# Design review: a nanobody against NsrR

The target was the HTH-type transcriptional regulator NsrR from Bacillus subtilis.

Target sequence: MKLTNYTDYSLRVLIFLAAERPGELSNIKQIAETYSISKNHLMKVIYRLGQLGYVETIRGRGGGIRLGMDPEDINIGEVVRKTEDDFNIVECFDANKNLCVISPVCGLKHVLNEALLAYLAVLDKYTLRDLVKNKEDIMKLLKMKE

Starting nanobody, numbered sequentially rather than by an antibody scheme: EVQLVESGGGVVQPGGSLRLSCAASGFTINYYTMYWYRQAAGIERELIASIAGVNNINYADSVKGRFTISRDNSENTMYLQMNSLRAEDTGLYYCVKRKRRKIIELSRPYYLHWGQGTLVTVSS

Structure prediction before any mutation:
């Protein structure tokens, strides 16, 4: 199972912003350079995170982006669920594309669903604050990049 | 509709144990900071335990080492395991949900949603 680039970049943006000093604004160019991600792709990610309430964009000169929500209130399992379109890891999870002849009695579908629920249940235990508890160490690594 | 229903209270001898439960409905319990408060007769409510994430669990000094807060997202339930109970642990125990807040200003008090409480009595 592989997260989409949208979810991956969303999590990276959130970690970057949570590791910044309180009240500090970041710009898209800085984040793009830090993670070696195209600025255009990152602009789309940040726009969507703003719609979800996870980031706040301050317009104008001297503006930038910052977290829109307390990192203690940003649940990782929730972020993943809101940024992934679906979790159809095999054909038979998608009723519109299921061509498996044994699907009505297929034990594999049930086993894989159990595995997916366990994956999400682990993510539900963590908040963004949990991921950045060593933010001084994270910020040192982020500042070492161009 | 948010509902918090506490259970598991009762009468226990000093040194005994109880496990409190808080069944939540109307929200996903792991997405919010949750608390246990207690109130003895005639005094203000006391925050005794909090849980926000795996690395953010806190206890009042009066219960450290004796009480353990936990939650189970599959049952949407929070627990308080109380061991080595003392007479001063007698009181009404509340399950409390904290509203998520925007990061605009951190000086504002939190908005809290309270359960009805479950009574714990420690006596011989």
């Amino acid at each position: 199972m592989k997260l989409t680039n949208y979810t991956d970049y969303s999590l990276r943006v959130l970690i970057f912003l949570a590791a910044e000093r309180p009240g500090e604004l970041s710009n898209i160019k800085q984040i793009a350079e830090t993670y070696s991600i195209s600025k255009n792709h990152l602009m789309k990610v940040i726009y969507r995170l703003g719609q979800l309430g996870y980031v706040e964009t301050i317009r104008g000169r001297g503006g930038g982006i910052r977290l829109g929500m307390d990192p203690e209130d940003i649940n990782i399992g929730e972020v993943v669920r809101k940024t992934e379109d679906d979790f159809n890891i095999v054909e038979c999870f998608d009723a519109n594309k299921n061509l498996c002849v044994i699907s009505p009695v297929c034990g594999l579908k049930h086993v894989l669903n159990e595995a997916l629920l366990a994956y999400l249940a682990v993510l539900d235990k963590y908040t963004l604050r949990d991921l950045v508890k060593n933010k001084e160490d994270i910020m040192k690594l982020l500042k070492m990049k161009e | 509709e948010v509902q918090l229903v506490e259970s598991g209270g009762g009468v226990v001898q000093p040194g005994g144990s109880l496990r409190l439960s808080c069944a939540a409905s109307g929200f996903t319990i792991n997405y919010y900071t949750m608390y246990w408060y207690r109130q003895a007769a005639g005094i203000e409510r006391e925050l005794i335990a909090s849980i926000a994430g795996v690395n953010n669990i806190n206890y009042a000094d009066s219960v450290k080492g004796r009480f353990t807060i936990s939650r189970d997202n599959s049952e949407n339930t929070m627990y308080l395991q109380m061991n080595s109970l003392r007479a001063e642990d007698t009181g009404l125990y509340y399950c409390v949900k904290r509203k998520r807040r925007k990061i605009i200003e951190l000086s504002r008090p939190y908005y809290l949603h309270w359960g009805q409480g479950t009574l714990v009595t420690v006596s011989s």

Binding was never measured, and every structure and outcome described here is a computed prediction.

## Step 1: N55L

In the binder's CDR2, N55 rested against target K133 and hydrogen-bonded through its backbone to target D130. With N55L, the design ranked level with the start, which remained the current lead. Leucine lay against both target residues but lacked the hydrogen bond, perhaps an even trade.

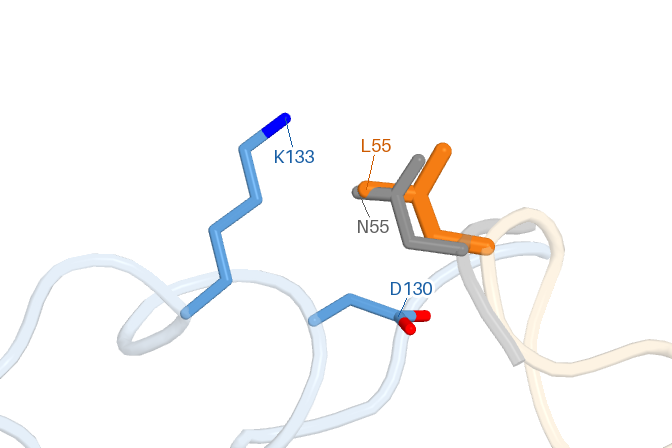
N55L beside target D130 and K133, with the old side chain gray, the new one orange and target residues blue. Dashes in these pictures mark polar contacts in a single prediction; the text goes by what most predictions agree on, which may be fewer bonds.

## Step 2: V54L

The neighboring V54 touched target K125 and Y126, while its backbone bonded to the K125 backbone and to D130. V54L was expected to hurt and was set aside. Leucine kept the K125 and Y126 contacts, but binder positions 54 and 55 lost their backbone bonds to D130. The loop may have shifted, at a cost that new bonds from binder N56 to target R129 and D130 did not repay.

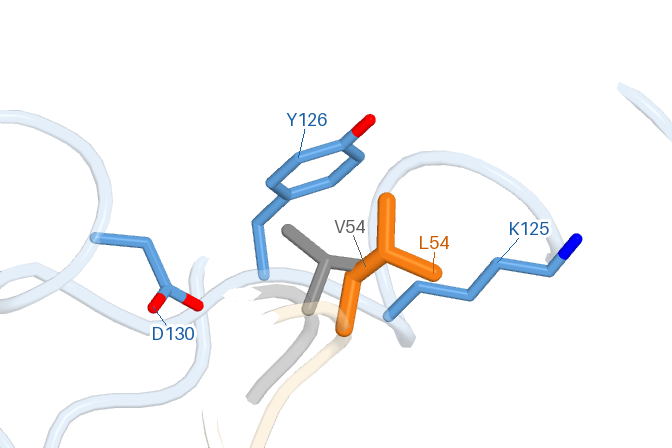
V54L with target K125, Y126 and D130.

## Step 3: V54A+K102S+I104R

This step shortened V54, beside target K125 and Y126, and changed two CDR3 residues: K102, which grazed target G68, and I104, which had no lasting partner. The model found binding about as likely as before, so the start stayed the current lead. R104 formed a salt bridge with target E56 but sat near the like-charged target R66, and binder positions 54 and 55 again lost their backbone bonds to D130. Gains and losses may have canceled.

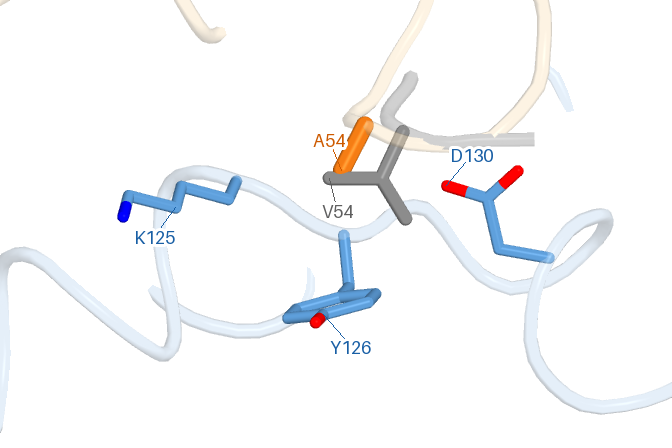
V54A with target K125, Y126 and D130.

## Step 4: N55R

Binder N55, next to target D130 and K133, became arginine. The variant ranked slightly higher and became the current lead. R55 preserved the original contacts, leaned on D130 and added a hydrogen bond to that residue's backbone. This fuller engagement of D130 plausibly explained the small gain.

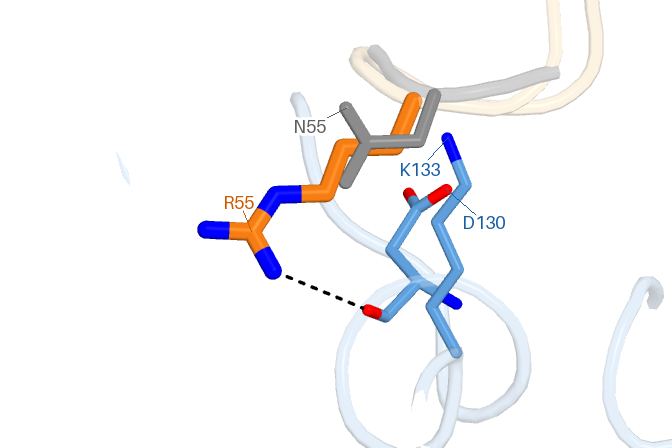
N55R with target D130 and K133.

## Step 5: R98K

In the current lead, R98 of CDR3 made salt bridges with target D70, E72 and D73. R98K underperformed in silico and was dropped. Lysine retained only the bridge to E72. Positive charge alone seemed insufficient, probably because arginine's broad guanidinium group can span neighboring carboxylates in a way that lysine's amine cannot.

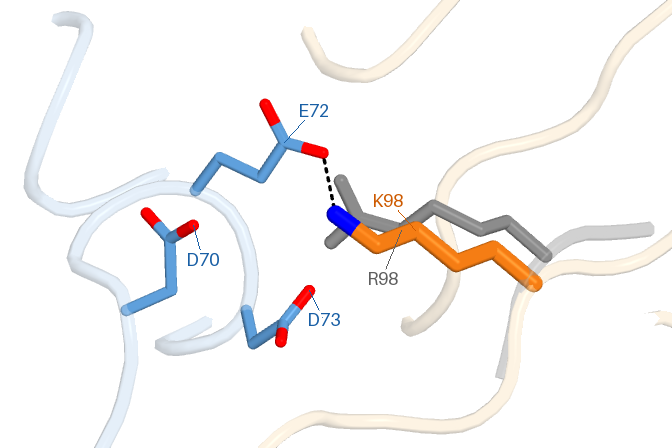
R98K with target D70, E72 and D73.

## Step 6: V54I+R55L+K102G

Before these changes, binder V54 and R55 lay along target K125, Y126, D130 and K133, and binder K102 brushed target G68, M69 and D70. The combination was expected to be a far weaker binder and was not kept. The model could not place it reliably, so its contacts explained nothing. Glycine might have loosened CDR3, or isoleucine might have fitted poorly, but the effects could not be separated.

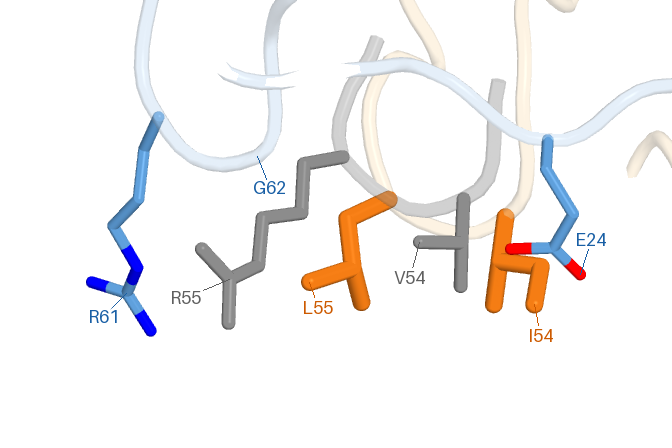
V54I and R55L with target E24, R61 and G62, the previous binder overlaid on the new pose.

## Step 7: V54A+R55L+I104R

Binder V54 sat against target Y126 and D130, R55 engaged target D130 and K133, and I104 had no consistent contact. Changed together, they gave a design that outperformed the current lead in silico and replaced it.

A54 kept its backbone bonds to K125 and D130. L55 nestled against Y126 and D130, with backbone bonds to D130 and K133, while R104 only skimmed target E56. Alanine and leucine may have seated CDR2 well as a pair. No single change could take the credit, since each had appeared in a neutral variant in step 1 or 3.

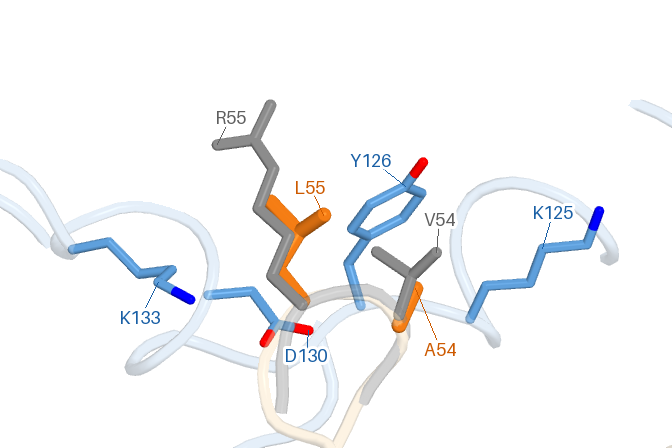
V54A and R55L with target K125, Y126, D130 and K133.

## Step 8: R100K

R100 in CDR3 lay against target M69 and D73 and formed a salt bridge with target E78. R100K was expected neither to help nor to hurt, and the current lead stood. Lysine lost M69 but kept the other contacts and hydrogen-bonded to the D73 backbone. Unlike the acidic cluster facing position 98, E78 appeared to be served equally by either basic residue.

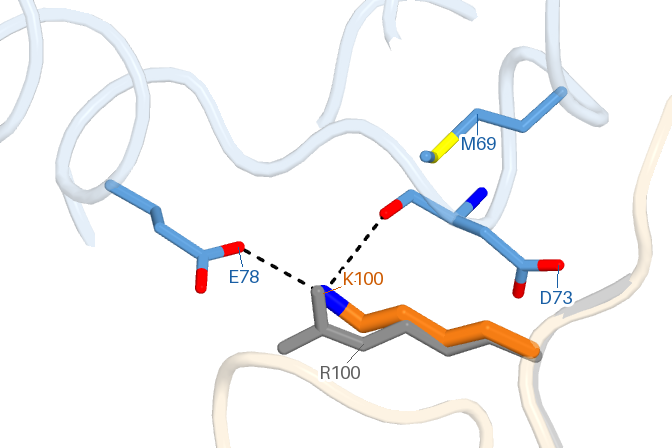
R100K with target M69, D73 and E78.

## Step 9: A52K+N56R+I103E

In CDR2, A52 touched target E72, and N56 bonded to target E72 and D130. In CDR3, I103 covered target R66, L67 and G68, pairing backbones with G68. The triple change ranked far lower and was discarded. No dependable pose emerged. Long basic side chains may have crowded CDR2, or glutamate may have spoiled the nonpolar packing at 103, but neither possibility was tested alone.

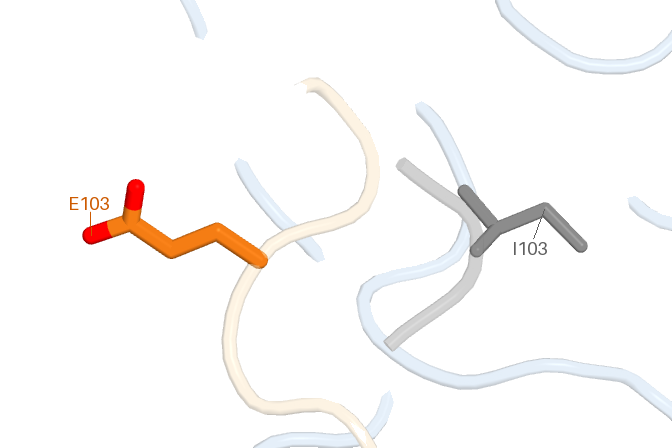
I103E, the previous binder overlaid on the new pose, with no target residue near enough to draw.

## Step 10: Y110P

Y110 in CDR3 made no sustained contact with the target. Y110P was more likely to bind, by the model, and became the current lead. Proline made no sustained contact either. Elsewhere, binder T33 took over from binder N56 in bonding to target E72, and binder N73 lost its bond to target D124. These shifts did not clearly explain the gain; proline may have stiffened CDR3 in a suitable shape.

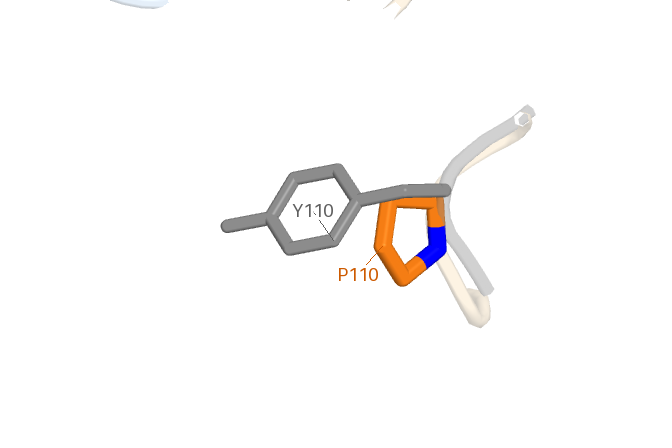
Y110P, with no target residue near enough to draw.

## Step 11: G53K

G53 in CDR2 lightly touched target K125, T127 and D130. Lysine there was expected to hurt badly, so glycine stayed. K53 pressed on K125 and gained a salt bridge with D130, but binder N30 lost its bond to target N75, and binder T33 its bond to E72. Fitting a long side chain into this close approach probably pushed CDR1 out of position.

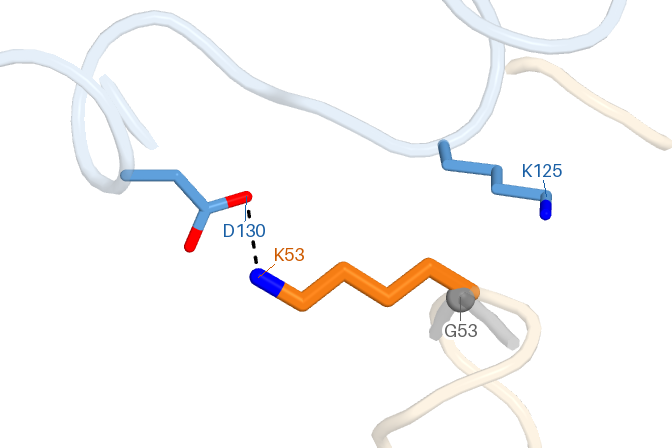
G53K with target K125 and D130, the previous binder overlaid on the new pose.

## Step 12: L106N

L106 in CDR3 rested on target D70. The L106N variant ranked lower and was not carried forward. Asparagine scarcely reached D70, and binder R98 lost its salt bridge to the same residue. Leucine's nonpolar bulk may have held D70 in place or sheltered that bridge from water.

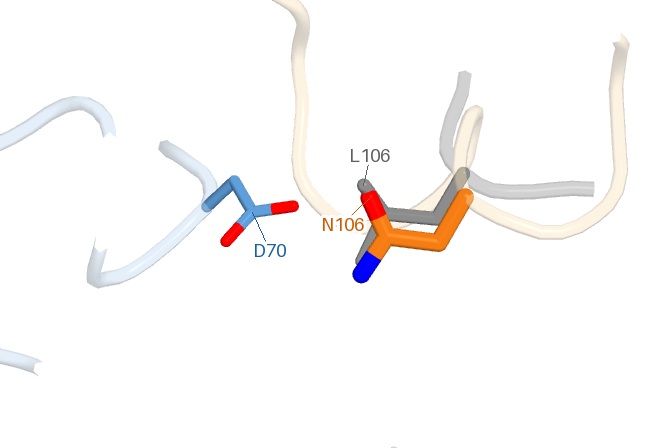
L106N with target D70.

## Step 13: Y31M

Y31 in CDR1 lay across target N75 and E78 and hydrogen-bonded to target R81. In silico, Y31M performed much like the current lead, which was retained. Methionine kept only the N75 contact, and binder N30 lost its bonds to target N75 and D124. The contacts did not explain why these losses cost so little.

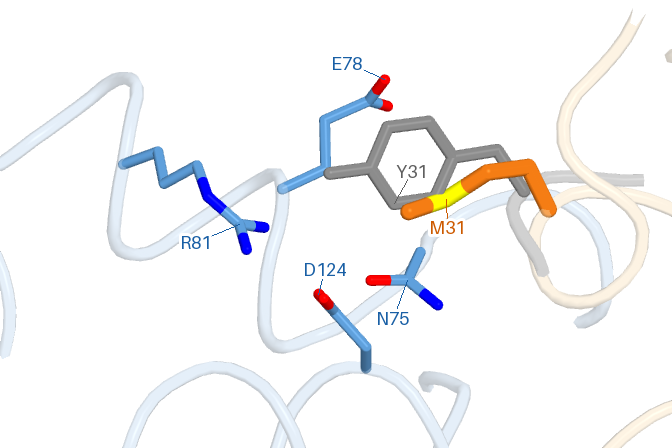
Y31M with target N75, E78, R81 and D124.

## Step 14: A54Y

Binder A54 touched target K125 and Y126 and made backbone bonds to K125 and D130. A54Y left the ranking essentially unchanged, and alanine was kept. Tyrosine reproduced all of those contacts. Size alone therefore seemed unlikely to explain leucine's result in step 2, although the surrounding sequence had since changed.

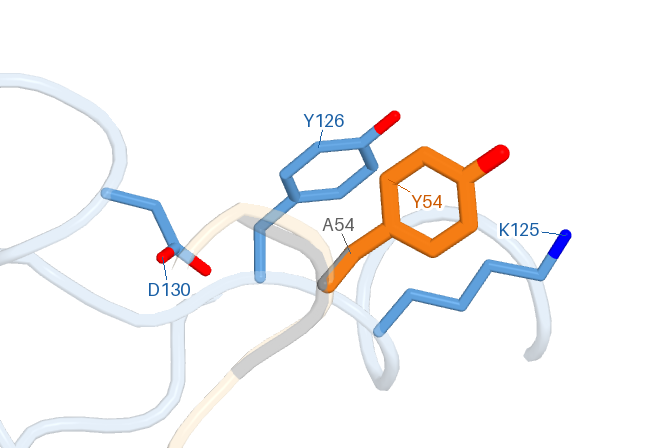
A54Y with target K125, Y126 and D130.

## The resulting design

The best design overall came from step 10 and carried V54A+N55L+I104R+Y110P relative to the start. It was expected to be a far stronger binder than the starting nanobody, and its interface was predicted with confidence.

Final sequence: EVQLVESGGGVVQPGGSLRLSCAASGFTINYYTMYWYRQAAGIERELIASIAGALNINYADSVKGRFTISRDNSENTMYLQMNSLRAEDTGLYYCVKRKRRKIRELSRPPYLHWGQGTLVTVSS

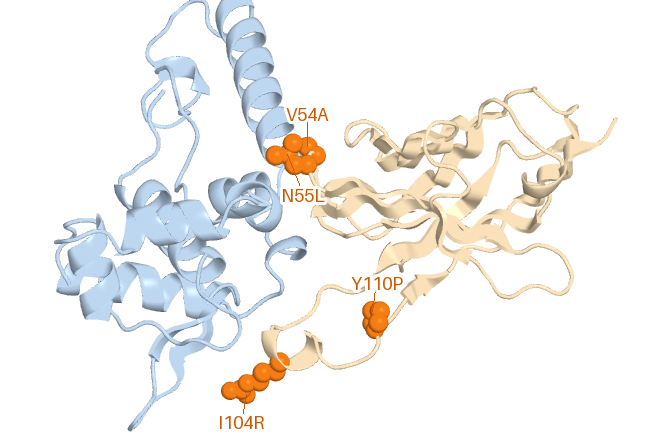
The final complex, with the target pale blue, the binder pale orange and side chains that differ from the start as orange spheres.

## What NsrR wants from a binder

The predictions favored a basic CDR3 facing target D70, E72, D73 and E78. Binder position 98 preferred arginine, position 100 accepted arginine or lysine, and R101, never varied, held D70 through both side chain and backbone. Nonpolar side chains accompanied these charges, with L106 on D70 and I103 along target R66 to G68. Proline was favored at 110, away from direct contact. R104 bridged to target E56 in the final model, but its own contribution was never isolated.

In CDR2, the predictions favored a backbone lying close to target K125 and D130, with glycine at 53 and alanine or tyrosine at 54 beside leucine at 55. CDR1 position 31 tolerated methionine as well as tyrosine.

The changes to avoid, by the model, were lysine at 53 or 98, asparagine at 106 and, at least in the starting sequence, leucine at 54. V54I+R55L+K102G and A52K+N56R+I103E were strongly disfavored as combinations. Even on this acidic surface, a new salt bridge did not ensure a predicted gain, and keeping the loops seated appeared to matter more.